# Antibody recognition of the loop surface of a ferredoxin subunit

The surface covered by the binder consists mostly of loops, where histidines, prolines and a methionine lie among charged side chains. It belongs to the ferredoxin subunit of a non-heme iron oxygenase from Actinomycetota, and the binder is an antibody Fv. No experiments underlie this account: all structures and binding effects are computed.

Target sequence: MTELTRLCALDDIDPEAGLRVDVGELRIALVRIDDDVYAIGDRCSHADVSLADGEVDVDDCAIECPKHGSLFSLTTGEPLSMPAVRPVPVYSIEVVGPDVMLRPAAADQAPDVPAQESS

Starting Fv: VH: EVQLVESGAEVKKPGASVKVSCKASGYTFTNYSMHWVRQAPGQRLEWMGWIHFKNGKTKYSQKFQDRVTITRDTSASTAYMELSSLRSEDTAIYYCARESYYEGLIGGELVLIAEYYWGQGTLVTVSS VL: QSALTQPASVSGSPGQSITISCTGTSSDVGRYDLVSWFQQHPGKAPKLMLYDVSKRASGVSSRFSGSKSGNTASLTISGLQAEDEADYYCSSLENGQQNVFGGGTKLTVL

Backbone model:
Amino acid sequence: MTELTRLCALDDIDPEAGLRVDVGELRIALVRIDDDVYAIGDRCSHADVSLADGEVDVDDCAIECPKHGSLFSLTTGEPLSMPAVRPVPVYSIEVVGPDVMLRPAAADQAPDVPAQESS
Amino acid sequence: EVQLVESGAEVKKPGASVKVSCKASGYTFTNYSMHWVRQAPGQRLEWMGWIHFKNGKTKYSQKFQDRVTITRDTSASTAYMELSSLRSEDTAIYYCARESYYEGLIGGELVLIAEYYWGQGTLVTVSS
Amino acid sequence: QSALTQPASVSGSPGQSITISCTGTSSDVGRYDLVSWFQQHPGKAPKLMLYDVSKRASGVSSRFSGSKSGNTASLTISGLQAEDEADYYCSSLENGQQNVFGGGTKLTVL
Repeated sequence: MTELTRLCALDDIDPEAGLRVDVGELRIALVRIDDDVYAIGDRCSHADVSLADGEVDVDDCAIECPKHGSLFSLTTGEPLSMPAVRPVPVYSIEVVGPDVMLRPAAADQAPDVPAQESS
Repeated sequence: EVQLVESGAEVKKPGASVKVSCKASGYTFTNYSMHWVRQAPGQRLEWMGWIHFKNGKTKYSQKFQDRVTITRDTSASTAYMELSSLRSEDTAIYYCARESYYEGLIGGELVLIAEYYWGQGTLVTVSS
Repeated sequence: QSALTQPASVSGSPGQSITISCTGTSSDVGRYDLVSWFQQHPGKAPKLMLYDVSKRASGVSSRFSGSKSGNTASLTISGLQAEDEADYYCSSLENGQQNVFGGGTKLTVL
């Protein structure tokens, strides 16, 4: 574990809601359930839609793409429902005092993704 | 190219079960969805369920959820749909359909392009 | 589960434009931008024409277009051709839990 990067204050994230933060080229959805905070990639893997704007599913620990209904696990980034097929990245964070900090650990990068060029 | 080959036609008696297989051939990644859709003779399409091929998550139609089970074998690139407690109204063609997305450029913009492949259909006939 | 409502049939002459409607509810068509359209010729498996309301599948003619307003999605085919004669089905996600097909529309090209 190396240098932590401050993302926001914990209180910036409404309860059972998401907040988009951009750090360098990373686009992160921070999602708060009680005092726990989860961090996933903000771009829905089905379409360029902010997951931070989605409805939080507390029971499944997930967030729903507001436009297409894909449900993503906040712990694994995996799609739990259609139409999405690719997971989103999961980021390691910790709460230090009042602050949500990003941990630059080994990348939990996007998994196997089919790439096909169409002209 | 990707092909979906379903198992052969079946004739079953009321009360029995049927298990239809759907094998994907060609170069594929496991991040795709498989849908099961049926069509009785002269009738509309009915969605039965879905499985995410890599993670195994399923969703079922409310109509069929008590009688249908969808599974997959990742090493065999094969999905299965099993329908139990068969009745005469279950006589239909059963399709598997693979849904995936690929990145492409349209007008210089990076977009996801949907790809849908359908199996040839499996006729299941339920009669005494 | 209620099917999405489509007209049973529509007809048109070659070169005309026709529109097929697909009416759902605020739990499906009205909730998500996730409506697909499938074409089915007799004896064949369906073929995806449009997805996500208005996006054309690979290889689908620009004569096919889609739109949505409220709880109703529409498929429009311009420059109607004989090969367009087929059954057309819409589908939508319902409450994130299941897909629902419409009842289907038979398009006749006169």

Binder residues are marked HC (heavy chain) or LC (light chain), and unmarked residues belong to the target. Numbering runs sequentially along each chain rather than following an antibody scheme. Each variant is compared with the parent, the best design up to that point.

## Contacts around target His46 and Glu64

HC Y32V + HC H35L + LC D52S scores below the starting design and is discarded. In the parent, LC Asp52 in CDR-L2 hydrogen-bonds to His46, while HC Tyr32 and HC His35 only graze Val85 and Met82, respectively. Serine is shorter than aspartate and uncharged, so it may be a poorer partner for the histidine. The variant cannot be placed reliably on the target, however, and any of its substitutions could be responsible.

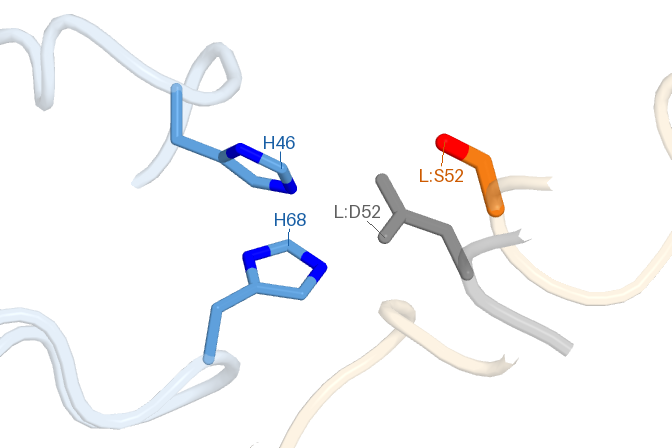
LC D52S near target His46 and His68, with the variant overlaid on the parent's pose (old side chain gray, new orange, target residues blue). Only one of the repeated predictions is pictured each time, with dashes for its possible hydrogen bonds; the description keeps to bonds found in a majority of the models.

HC Y102W + HC I113P + LC Y32F is predicted to be neutral, and the parent is retained. In CDR-L1, LC Phe32 lacks the hydroxyl that bonded to Glu64, but its ring still lies against Lys67, His68 and Gly69. In CDR-H3, HC Trp102 keeps the contact with Pro114 and loses Gln116, and HC position 113 has no stable partner before or after. The hydrogen bond appears dispensable while the ring remains, although the substitutions could offset one another.

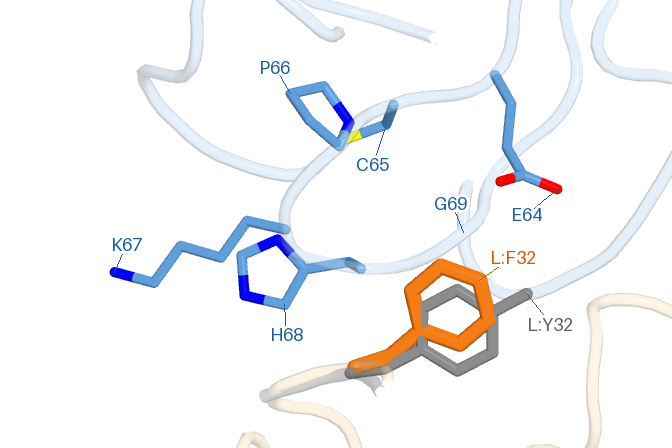
LC Y32F beside the target segment from Glu64 to Gly69.

HC E99L + HC Y102F + LC G96R is expected to be a much weaker binder. It removes a charge near Val85, takes the hydroxyl off the ring against Pro114 and Gln116, and replaces a CDR-L3 glycine close to Ser81 with a long cationic side chain. Crowding or an altered loop conformation is plausible, but no dependable model of the complex is available to distinguish them.

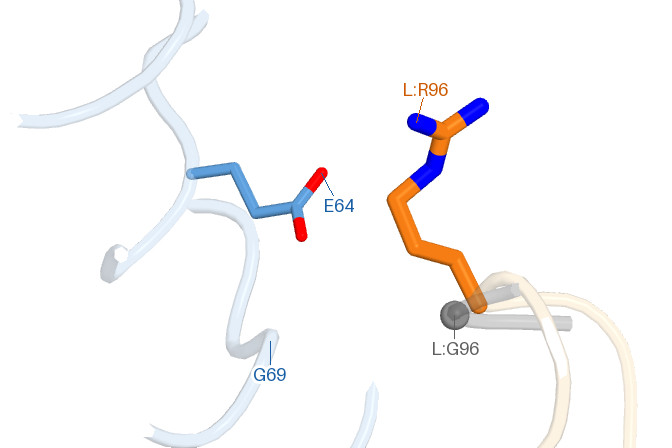
LC G96R, overlaid on the parent's pose, with target Glu64 and Gly69.

## CDR-H2 and the surroundings of target Met82

Changing CDR-H2 with HC W50M + HC N55M + HC K59Q is predicted to be strongly deleterious. In the parent, HC Trp50 and HC Lys59 both rest against Ser81 and Met82, and HC Asn55 hydrogen-bonds to the Pro79 backbone. Methionine offers neither the broad face of an indole nor the hydrogen-bond donor of an amide, which may explain why the variant finds no well-defined binding mode.

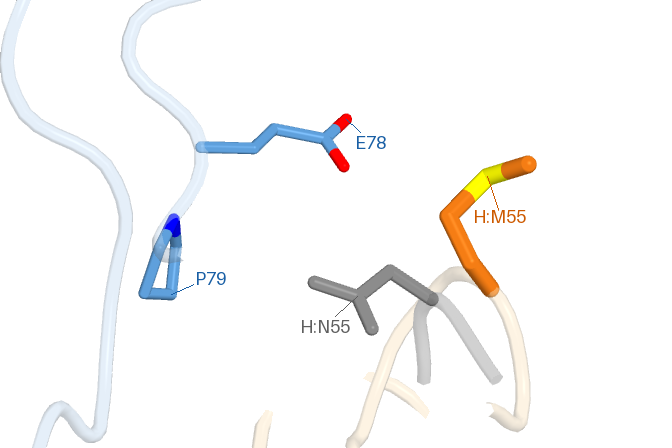
HC N55M next to target Glu78 and Pro79.

HC K54E + HC K59F + LC D52H scores below the parent. HC Phe59 contacts Leu71, whereas the lysine lay against Ser81 and Met82, and LC His52 meets Pro83 without the aspartate's bond to His46. HC position 54 has no persistent contact in either form. The HC Asn55 bond to Pro79 and the LC Tyr32 contact with Lys67 also disappear, suggesting that the new packing does not repay what is lost.

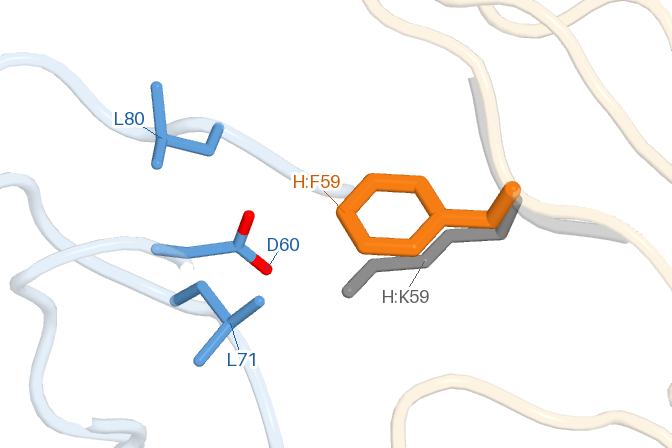
HC K59F with target Asp60, Leu71 and Leu80, the parent overlaid on the variant's pose.

Far weaker binding is expected of HC E99P + HC Y102P + LC L34M. The parent's LC Leu34 sits against His68 and Pro83, HC Tyr102 against Pro114 and Gln116, and HC Glu99 near Val85. Prolines restrict the backbone and remove its amide hydrogens, so they may distort CDR-H3. The variant has no reliable placement, and the methionine's share in the outcome is unknown.

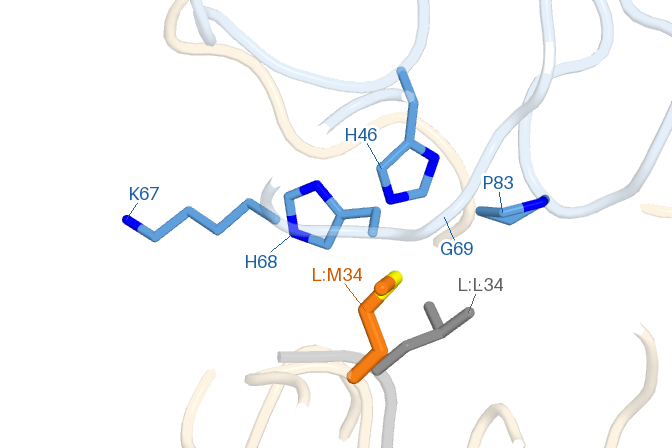
LC L34M among target His46, His68 and Pro83, with the variant overlaid on the parent's pose.

The single substitution LC N99Y is predicted to be beneficial, and this variant becomes the parent. The CDR-L3 asparagine scarcely reaches Met82, whereas tyrosine packs against it, and LC Leu93 gives up its own contact with that residue. Aromatic rings pair well with the polarizable sulfur and methyl group of methionine, a likely basis for the gain.

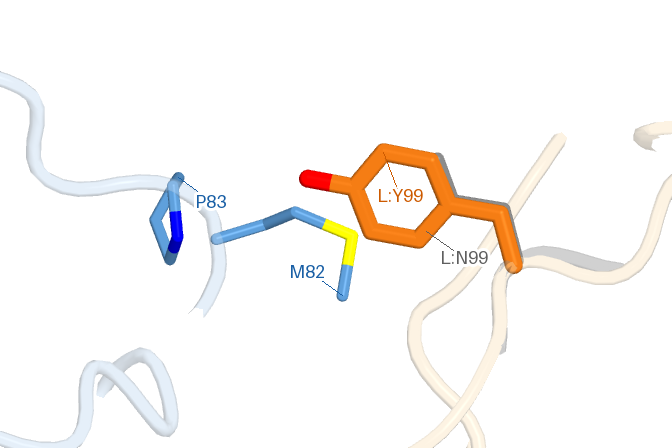
LC N99Y beside target Met82 and Pro83.

## The heavy-chain loops facing target His46, Val85 and Arg86

HC F29I + HC T30L + HC L112G scores far below the new parent. Neither CDR-H1 residue holds a steady contact in that parent, but HC Leu112 lies against His46. Glycine removes this side chain and adds flexibility to CDR-H3, either of which might account for the lack of a credible complex. Indirect effects from CDR-H1 cannot be excluded.

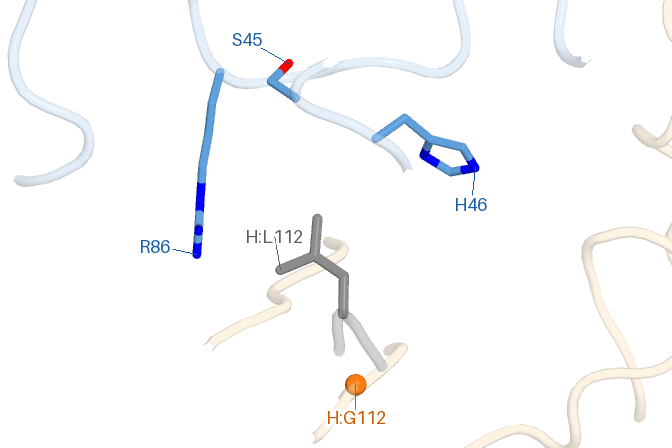
HC L112G, overlaid on the parent's pose, near target Ser45, His46 and Arg86.

For HC N55I + HC Y101L + LC D52T, the predicted effect is strongly deleterious. In the parent, HC Asn55 bonds to Glu78 and the Pro79 backbone, HC Tyr101 lies against His46 and Val85, and LC Asp52 bonds to His46 while touching His68. The variant's binding mode is unresolved, but giving up an amide, a ring and a carboxylate together probably undermines several of these contacts.

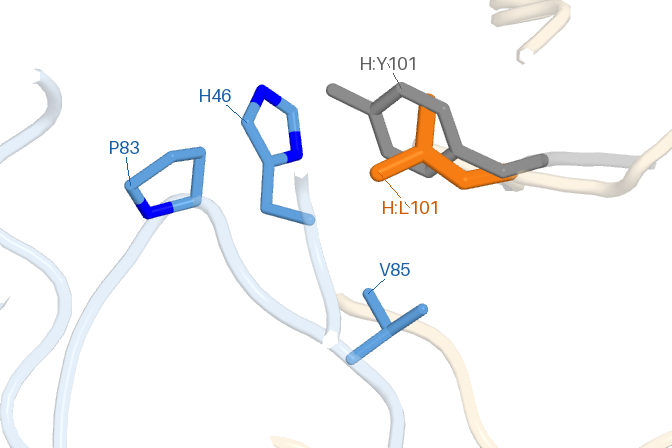
HC Y101L with target His46, Pro83 and Val85, the variant overlaid on the parent's pose.

HC F29N + HC H52M + HC L112D is expected to be a stronger binder and is carried forward. HC Asp112 keeps the leucine's contact with His46 and adds a hydrogen bond to it and a salt bridge to Arg86, so a carboxylate seems well suited here. HC Met52 trades the histidine's bond to the Val85 backbone for packing along Leu80, Ser81 and Met82, while HC Asn29 makes no lasting contact.

The Fv also shifts on the target. HC Asn31 takes over the Val85 bond, HC Lys57 pairs with Asp60 and HC Glu99 meets Met82, which HC Trp47 and HC Trp50 both release. The gain cannot be assigned to any one substitution.

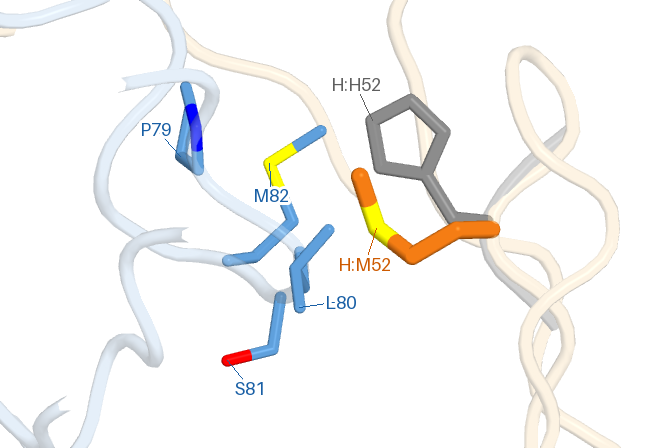
HC H52M along target Pro79 to Met82, with the parent overlaid on the variant's pose.

HC Y32A + HC M52Y + HC K57N scores far below this parent. HC Tyr52 meets Pro79 and Ala84 instead of the stretch covered by methionine. HC Asn57 bonds to the Leu80 backbone but forfeits the Asp60 salt bridge, and HC Ala32 loses a marginal contact with Met82. The Fv moves again, returning both tryptophans to Met82 as HC Glu99 and HC Tyr101 leave it. The lost charge pair and this rearrangement may both contribute.

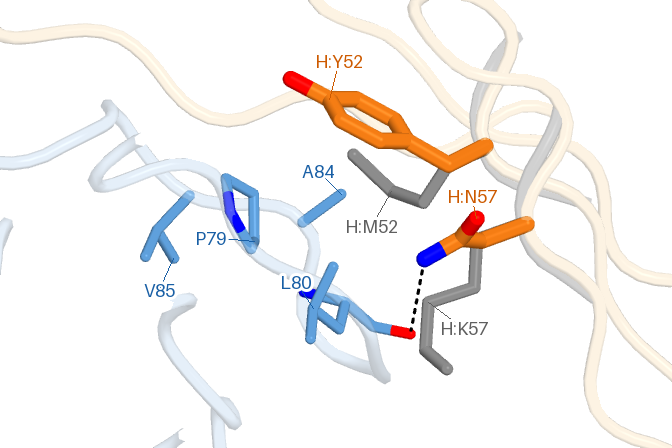
HC M52Y + HC K57N near target Pro79, Leu80, Ala84 and Val85, the parent overlaid on the variant's pose.

## The target His68 loop and the Asp60–Leu80 patch

HC Y32A + HC V111T + LC L34N scores above the parent and replaces it. LC Asn34 no longer reaches Pro83 as leucine did, but stays against His68 and hydrogen-bonds to its backbone. Nearby, LC Gln97 gains a bond to Glu64, and LC Asp52 a contact with His68. HC position 32 only brushes Met82 and HC position 111 has no stable partner, so the asparagine is the likeliest contributor, though it is not tested alone. HC Y32A is evidently tolerated here, which points to CDR-H2 as the probable source of the previous variant's decline.

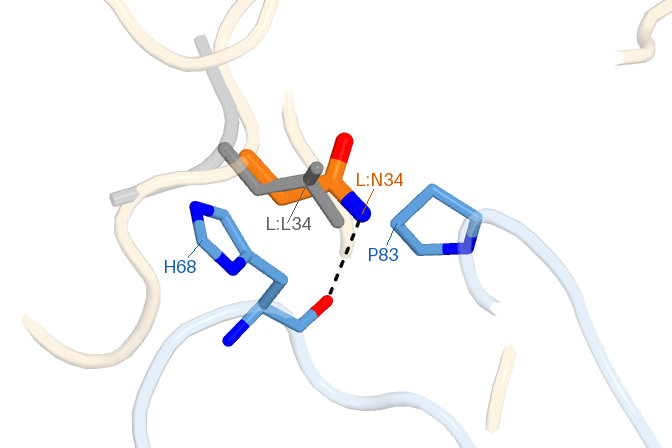
LC L34N with target His68 and Pro83.

LC Y32S + LC N34G + LC L93I is predicted to be highly deleterious. LC Ser32 loses the tyrosine's bond to Glu64, LC Gly34 loses the bond to the His68 backbone, and LC Ile93 no longer rests on Gly69. All three make only glancing contacts. New salt bridges from HC Lys59 to Asp57 and Asp60 apparently cannot compensate for the looser fit around this loop.

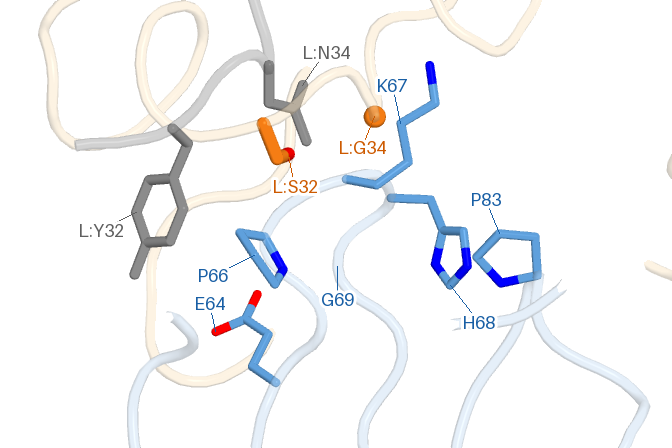
LC Y32S + LC N34G facing target Glu64, Lys67, His68 and Gly69.

HC M52Y + HC K57F + LC Y99T is expected to bind more weakly and is not kept. HC Tyr52 here retains the methionine's partners, so displacement is not an inevitable effect of tyrosine. HC Phe57 touches Asp60, Leu71 and Leu80 but cannot form a salt bridge, although HC Lys59 now pairs with Asp60. LC Thr99 loses what has become a faint contact with Met82, and HC Tyr101 leaves His46. Both variants with HC Tyr52 also lack HC Lys57, so those effects cannot be separated.

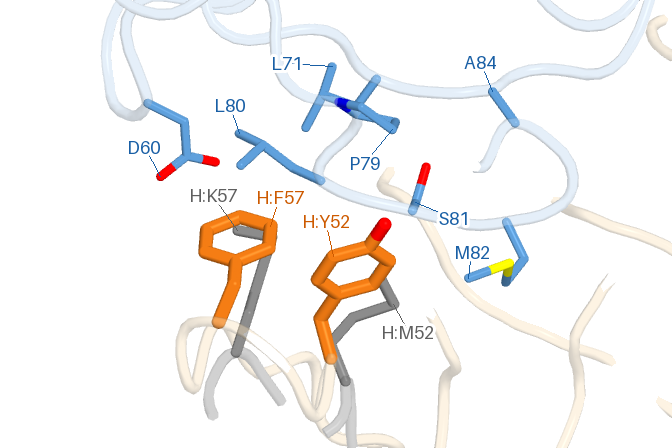
HC M52Y + HC K57F with target Asp60, Leu71, Leu80 and Met82.

## The interface as a whole

The best design carries HC F29N + HC Y32A + HC H52M + HC V111T + HC L112D + LC L34N + LC N99Y. It scores far above the starting Fv, and its interface is predicted with confidence.

Final Fv: VH: EVQLVESGAEVKKPGASVKVSCKASGYTNTNASMHWVRQAPGQRLEWMGWIMFKNGKTKYSQKFQDRVTITRDTSASTAYMELSSLRSEDTAIYYCARESYYEGLIGGELTDIAEYYWGQGTLVTVSS VL: QSALTQPASVSGSPGQSITISCTGTSSDVGRYDNVSWFQQHPGKAPKLMLYDVSKRASGVSSRFSGSKSGNTASLTISGLQAEDEADYYCSSLENGQQYVFGGGTKLTVL

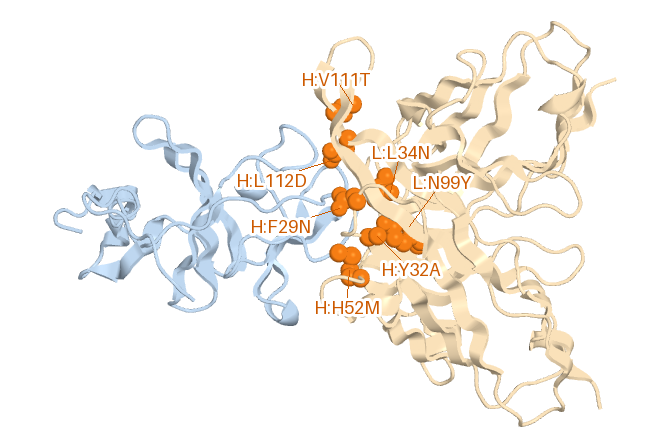
The final complex, with the target in pale blue, the binder in pale orange and side chains that differ from the start as orange spheres.

Around His46, the predictions favor carboxylates at LC position 52 and HC position 112, the latter also reaching Arg86, with the ring of HC Tyr101 alongside. Along Glu64 to Gly69, they favor an aromatic ring at LC position 32 and an amide that can bond to the backbone at LC position 34. The stretch from Leu80 to Met82 appears to suit the flexible, nonpolar HC Met52, with HC Lys57 supplying a positive charge for Asp60. Tyrosine at LC position 99, near Met82, is the only substitution with an isolated predicted benefit.

The models disfavor variants that shrink the side chains against the His68 loop, strip His46 of its partners, or place prolines at HC positions 99 and 102. These cautions rest on combined substitutions, so they apply more firmly to regions than to single residues.